The target is a BON domain-containing protein from unclassified Bdellovibrionales.

Target sequence: MKKTYTRLEINQMVRRNLQANCIDLTQVNYSSSLRTIRLYGRLVKNTGKDLVIKEIENIMRVLQAIPGIMDITFDLDNWNISAGSITPKGSKKKDEKKKEENAHKEPNTMPDDLE

Starting minibinder sequence: SPRFSKEAYIRVIFAMDDFTLGQKRRLRRGILKAPEKELSAKDMERIFKRVFPKLGRENIELNVEEIISKIEQ

Predicted structure:
């Protein structure tokens, strides 16, 4: 007899895992079926601190261990997660370096200079 | 289905460590603005969705269930 959890039970396990990792539960969403879990939105800590890759790996490991789950899809706004790769997305550039690199977004460099 | 006072919801929400202080304050404001004197789970779900519009229905339901469970403890 195989262990099966309801969608509600799976979602409760997901919530507990995220809570245990101090994740802001108002910015991440999750939905599940009997075999899949989808996380979407933003994966950020309640403290405002960024997650480190090891914390994301721990979240993944615990979710993958849920009986009956075959696949976990990450559709996050702030992380690229794929097979063997976890990288930040969107605001990866350092804030101070980002400001220097983004000086071109000021009106002084119009995007239509190529016309 | 059970209904609880606004004070009961607010007390439990502020005792939980699931939310930041700012999120707790936004929930309290939403609760206090509600016209009902006592709130059901459905009322709280509506308040949660208004305060945190990016949250999905399943996630809102789980948050409200957790709050109610703590009120009943």
């Amino acid at each position: 007899m195989k262990k099966t959890y309801t969608r509600l039970e799976i979602n409760q396990m997901v919530r507990r895992n995220l809570q245990a990792n101090c994740i802001d539960l108002t910015q991440v969403n999750y939905s599940s079926s009997l075999r899949t879990i989808r996380l979407y939105g933003r994966l950020v800590k309640n403290t405002g601190k960024d997650l480190v890759i090891k914390e994301i790996e721990n979240i993944m490991r615990v979710l993958q261990a849920i009986p009956g789950i075959m696949d976990i899809t990450f559709d996050l706004d702030n992380w690229n997660i794929s097979a063997g790769s976890i990288t930040p997305k969107g605001s990866k550039k350092k804030d101070e370096k980002k400001k220097e690199e983004n000086a071109h977004k000021e009106p002084n460099t119009m995007p239509d200079d190529l016309e | 289905s059970p209904r609880f006072s606004k004070e009961a919801y607010i007390r439990v929400i502020f005792a939980m460590d699931d939310f930041t202080l700012g999120q707790k304050r936004r929930l309290r404001r939403g609760i206090l603005k509600a016209p009902e004197k006592e709130l059901s789970a459905k009322d709280m779900e509506r308040i949660f969705k208004r305060v945190f519009p990016k949250l999905g229905r399943e996630n809102i339901e789980l948050n409200v269930e957790e709050i109610i469970s703590k009120i009943e403890q």

All structures and binding effects described here are predicted by computation, and none has been measured.

What happens with Phe52→Lys, in a loop of the binder?

Prediction: The mutant is far inferior by the score to the starting design, which serves as the reference. Phe52 rests against target Thr26, whereas the lysine mutant cannot be placed reliably on the target. A flexible, charged side chain is probably a poor replacement for the ring's broad nonpolar face.

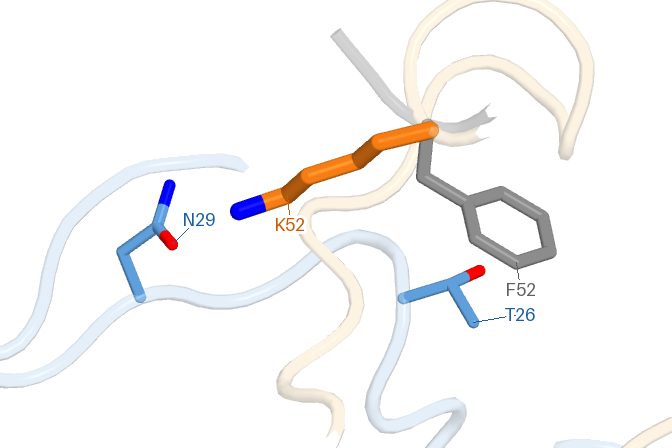
Phe52→Lys laid onto the reference pose, with the old side chain gray, the new one orange, and target Thr26 and Asn29 blue. These views use one predicted model apiece and draw its polar contacts as dashes; a bond that most other predictions lack is treated as absent in the text.

How does the binder respond to the loop substitution Phe19→Leu?

Prediction: The modelled interface deteriorates sharply. Phe19 also lies against target Thr26, and with leucine no dependable arrangement emerges. Leucine is still hydrophobic, so the size or flat shape of the ring seems to matter.

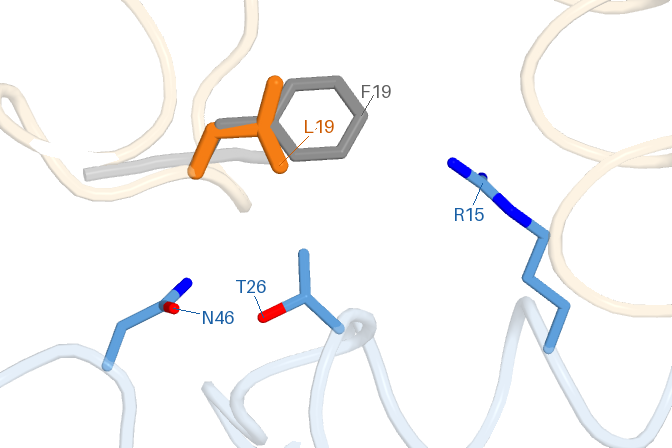
Phe19→Leu laid onto the reference pose, with target Arg15, Thr26 and Asn46.

What does Asp17→Glu do in the same binder loop?

Prediction: It is expected to be severely damaging. Asp17 only grazes target Gln19 and Asn46, yet lengthening it by one methylene leaves the binder's placement uncertain. The contacts do not explain so large an effect.

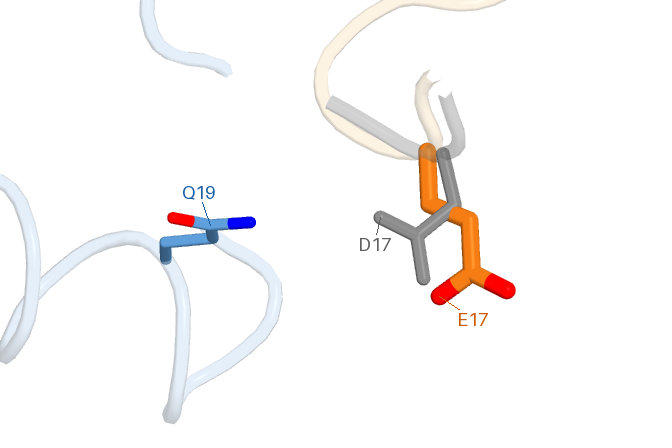
Asp17→Glu laid onto the reference pose, with target Gln19.

How do Asp18→Leu and Phe52→Leu, both in binder loops, fare together?

Prediction: The pair is far inferior by the score. Asp18 forms a salt bridge with target Arg15, a hydrogen bond to target Gln19 and a backbone hydrogen bond to target Asn46. The mutant, which has no settled position, gives up both that charge and the ring against target Thr26. Either loss could be responsible.

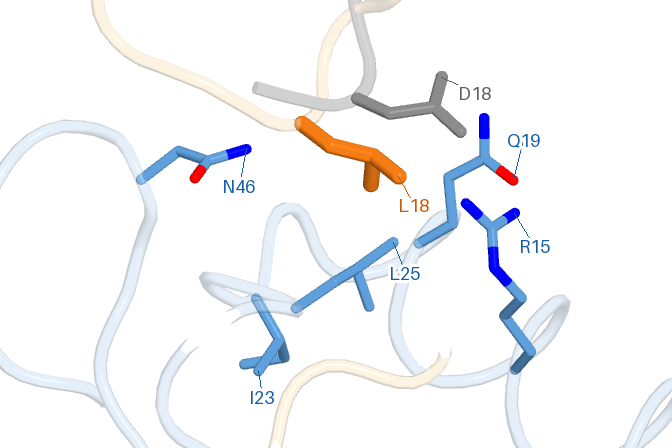
Asp18→Leu laid onto the reference pose, with target Arg15, Gln19 and Asn46.

What is the effect of Leu55→Phe in a binder loop?

Prediction: The modelled interface deteriorates greatly. Leu55 is another side chain touching target Thr26, and the mutant finds no reliable fit. The rigid, larger ring may not suit the space that leucine occupies.

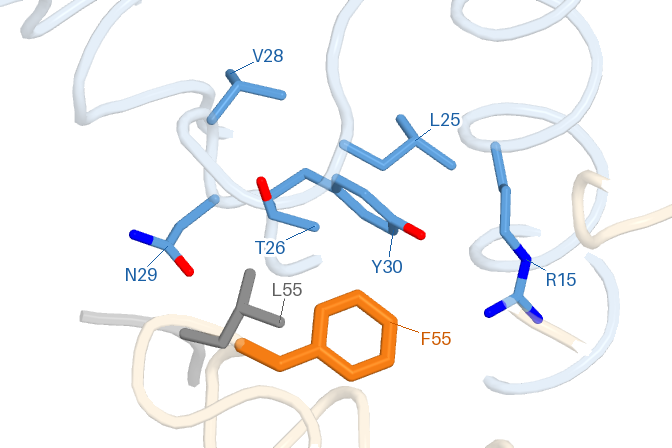
Leu55→Phe with target Leu25, Thr26, Val28 and Asn29.

What follows from Asn59→Leu, in helix 4 of the binder?

Prediction: This substitution is predicted to be highly damaging. Asn59 sits against target Asn29 and Tyr30 and hydrogen bonds to the latter's backbone. Leucine's side chain cannot bond to this strand, which may be why the mutant lacks a well-defined pose.

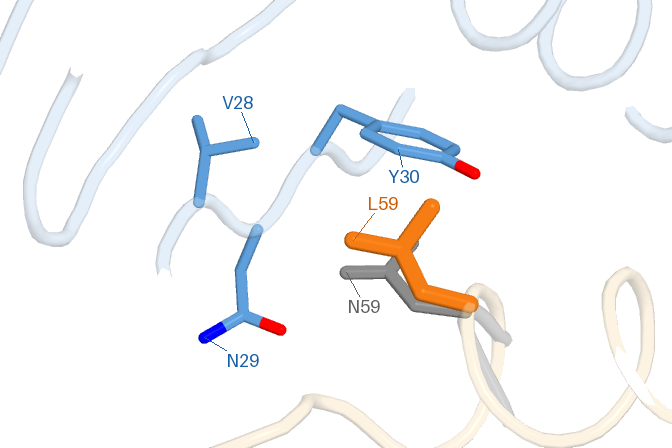
Asn59→Leu laid onto the reference pose, with target Val28, Asn29 and Tyr30.

How does the binder's loop take Leu55→Lys?

Prediction: By the score, the mutant is far inferior to the reference. Leucine's contact with target Thr26 gives way to an uncertain placement of the whole binder. Taken with the phenylalanine result, this suggests a need for both leucine's shape and its nonpolar character.

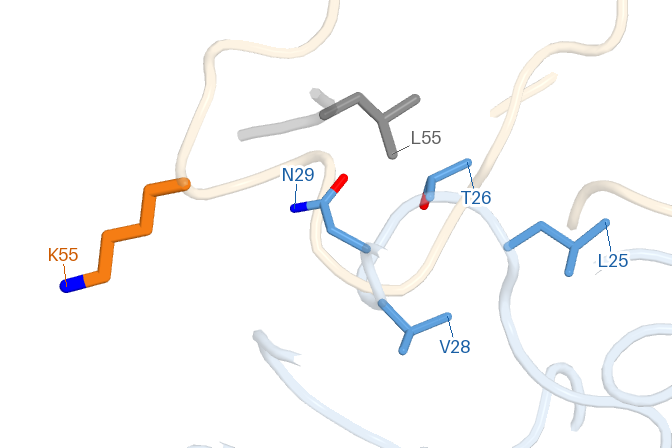
Leu55→Lys laid onto the reference pose, with target Leu25, Thr26, Val28 and Asn29.

What does Asn59→Thr do in the binder's helix 4?

Prediction: The modelled interface improves, and this mutant becomes the reference. Threonine keeps the packing against target Asn29 and Tyr30 and the bond to the Tyr30 backbone, while adding a hydrogen bond to Asn29. Binder Glu58 also gains contact with target Ser31. A short side chain with a hydroxyl appears to serve this strand's polar groups in a way that leucine cannot.

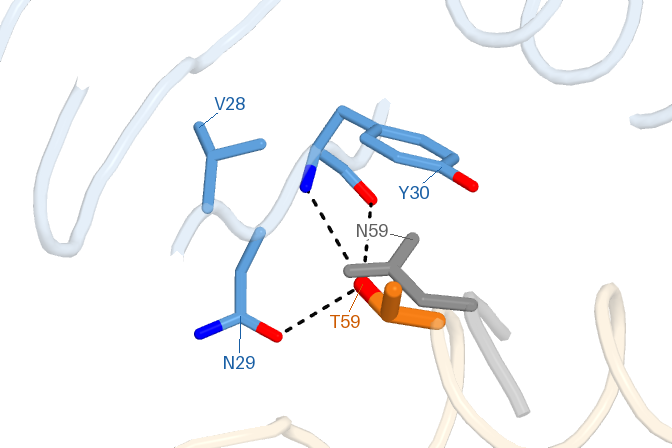
Asn59→Thr with target Val28, Asn29 and Tyr30.

What happens when the binder combines Gly56→Ser in a loop with Asn63→His in helix 4?

Prediction: The mutant is superior by the score, and both substitutions join Thr59 in the reference. Ser56 retains glycine's backbone hydrogen bond to target Asn29 and adds packing and hydrogen bonds with target Asn29 and Tyr40. His63 preserves asparagine's bond to target Arg15, lies against that residue and target Leu25, and bonds to the Leu25 backbone.

Elsewhere, new hydrogen bonds link the binder's Asp17 backbone, Glu58 and Glu66 to target Gln19, Tyr40 and Gln12, respectively. Both larger polar side chains plausibly fill unused space, but their contributions cannot be separated.

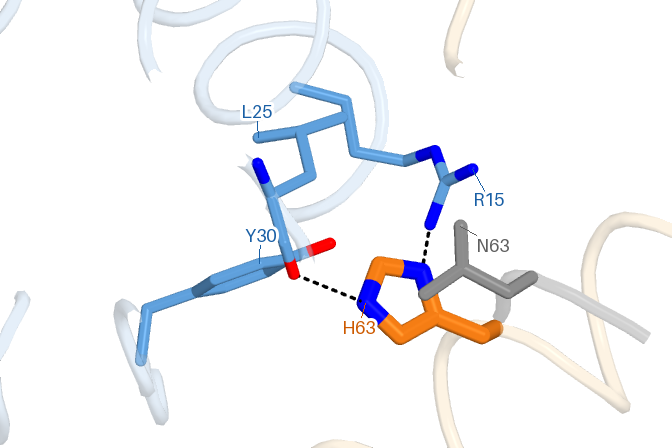
Asn63→His with target Arg15, Leu25 and Tyr30.

How does the binder fare with Lys54→Thr in a loop and Leu62→Gln in helix 4?

Prediction: Together they are predicted to be very damaging. In the reference, Lys54 merely brushes target Thr26, Gln27 and Asn29, while Leu62 leans on target Asn11 and Tyr30. The mutant cannot be positioned with confidence. Disturbed helix packing or an altered loop shape could account for this, and neither substitution is tested alone.

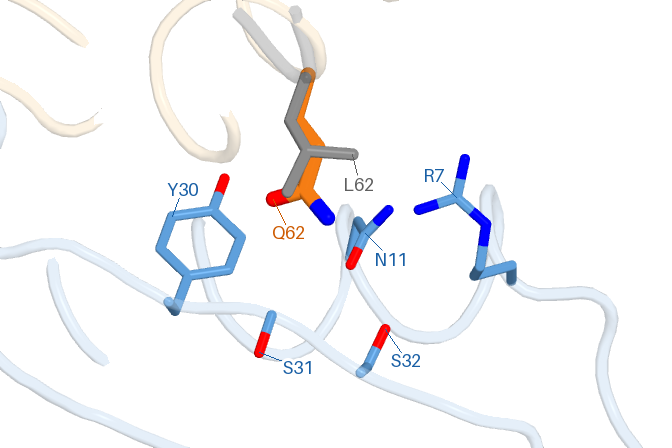
Leu62→Gln laid onto the reference pose, with target Arg7, Asn11 and Tyr30.

What comes of His63→Asp in the binder's helix 4?

Prediction: The modelled interface deteriorates markedly. Histidine supplies packing and hydrogen bonds at target Arg15 and Leu25, whereas aspartate yields no trustworthy pose. Although its charge complements arginine, it probably lacks the reach and surface to cover Leu25 as the ring does.

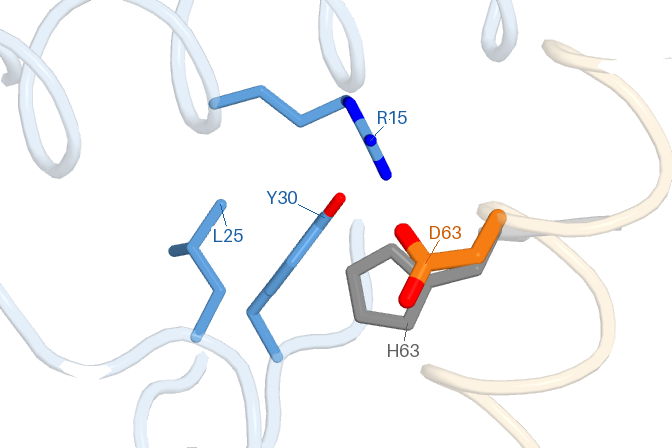
His63→Asp laid onto the reference pose, with target Arg15, Leu25 and Tyr30.

What does the loop substitution Leu55→Phe do now that the binder carries Ser56, Thr59 and His63?

Prediction: It is again far inferior by the score. Leu55 still meets target Thr26, and phenylalanine again leaves the complex ill defined. The nearby changes apparently do nothing to accommodate a ring.

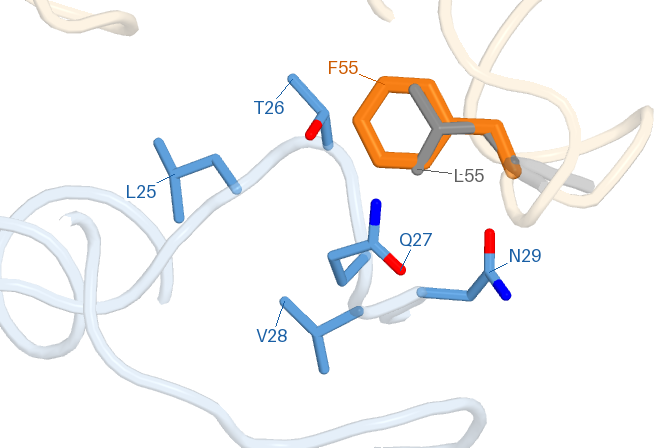
Leu55→Phe with target Leu25, Thr26, Gln27, Val28 and Asn29.

What is the combined effect of Phe19→Leu and Leu55→Tyr in the binder's loops?

Prediction: The combination is expected to be strongly damaging. Phe19 now contacts target Leu25 and Thr26, and Leu55 shares Thr26. The mutant has no convincing fit, so adding a ring at one position does not seem to compensate for removing one at the other.

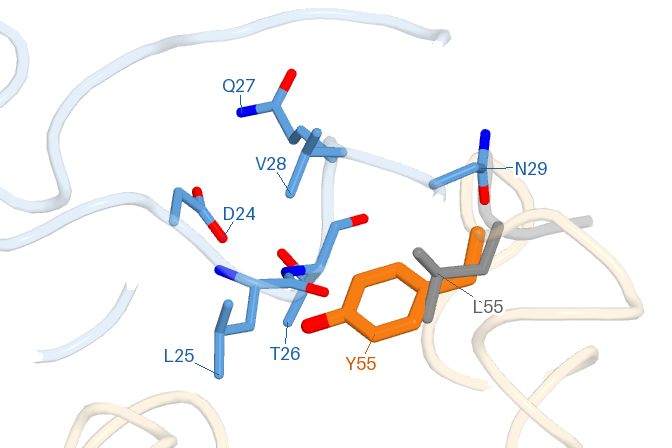
Leu55→Tyr laid onto the reference pose, with target Asp24 through Asn29.

How does the binder's helix 4 respond to Glu58→Lys with Leu62→Met?

Prediction: The modelled interface deteriorates substantially. Methionine keeps leucine's contacts with target Asn11 and Tyr30. Lys58, however, finds no lasting partner, whereas glutamate touches target Ser31 and hydrogen bonds to target Tyr40. The binder shifts, and its His63 loses the bonds to target Arg15 and the Leu25 backbone. The charge reversal is a plausible cause, though methionine may contribute.

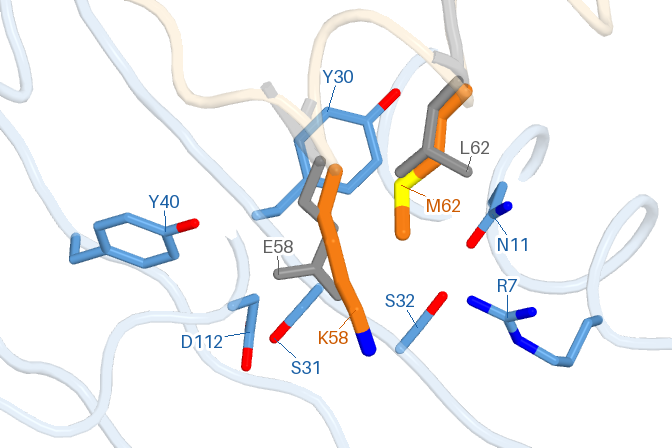
Glu58→Lys and Leu62→Met with target Asn11, Tyr30, Ser31 and Tyr40.

What about Glu58→Asp alone, in the same binder helix?

Prediction: This mutant is inferior by the score. Aspartate only skims target Tyr40, losing glutamate's hydrogen bond there and its contact with target Ser31. Since the charge is unchanged, side-chain length is the likely explanation.

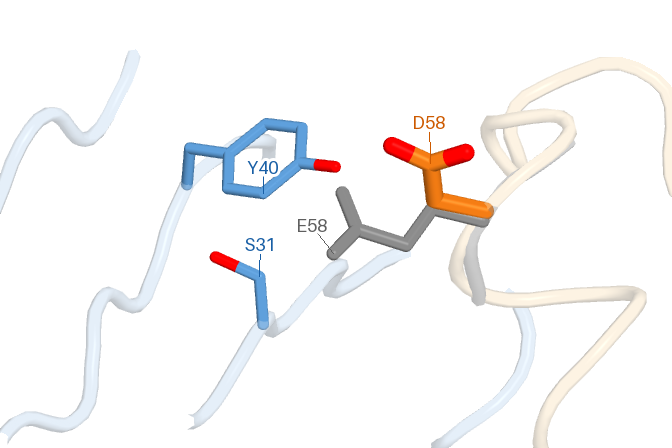
Glu58→Asp with target Ser31 and Tyr40.

What happens with Leu62→Asp in the binder's helix 4?

Prediction: The substitution is predicted to be advantageous and is carried into the reference. Aspartate keeps leucine's packing against target Asn11 and Tyr30, hydrogen bonds to both, and forms a salt bridge with target Arg15. Binder Asp18 and Lys54 gain contacts with target Leu25 and Gln27, respectively.

In exchange, binder Glu58 loses its bond to target Tyr40, and binder His63 its bonds to target Arg15 and the Leu25 backbone. Matching a carboxylate to this polar, positively charged site appears to outweigh those losses.

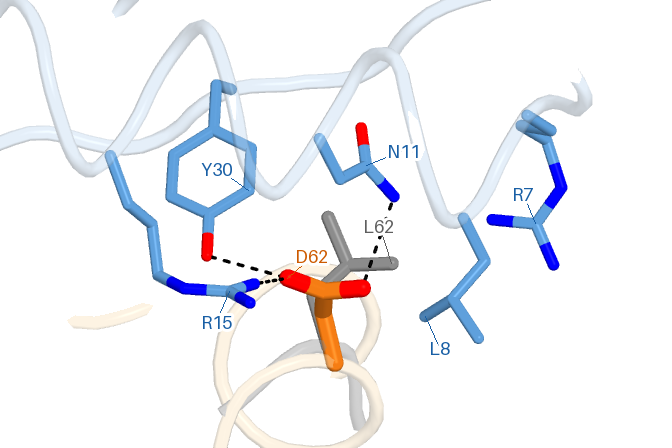
Leu62→Asp with target Asn11, Arg15 and Tyr30.

The best design overall carries Gly56→Ser, Asn59→Thr, Leu62→Asp and Asn63→His. It is far superior to the start by the score, and its interface is predicted with confidence.

Final sequence: SPRFSKEAYIRVIFAMDDFTLGQKRRLRRGILKAPEKELSAKDMERIFKRVFPKLSRETIEDHVEEIISKIEQ

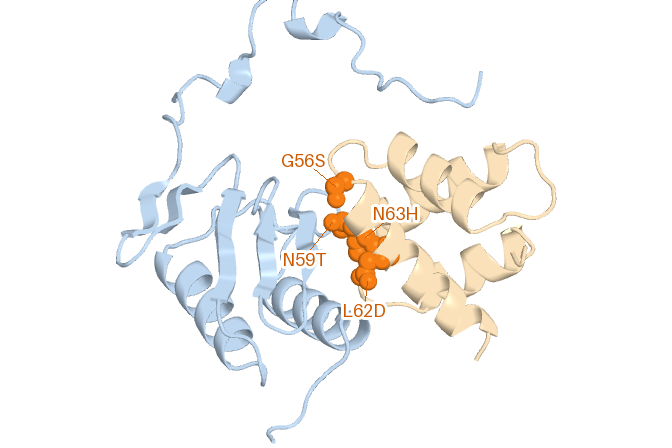
The whole final complex, with the target pale blue, the binder pale orange and the side chains that differ from the start as orange spheres.

Against this target, the predictions favor a nonpolar cluster beside a network of polar contacts. Binder Phe19, Phe52 and Leu55 gather around target Thr26, with rings preferred at the first two positions and leucine at the third. Along the target's strands, they favor threonine at binder position 59 for target Asn29 and Tyr30, and a glutamate at 58 long enough to reach target Ser31. Binder Ser56 and His63 are favored as a pair, offering a hydroxyl to target Asn29 and Tyr40 and a ring to target Leu25. Aspartate is preferred at binder position 62, where it joins Asp18 and Glu66 in salt bridges to target Arg15.

The predictions argue against resizing or charging the nonpolar cluster, lengthening binder Asp17, shortening Glu58, or placing leucine at 59. Acidic side chains near target Arg15 also need the right position: aspartate is favored at binder position 62 but strongly disfavored at 63.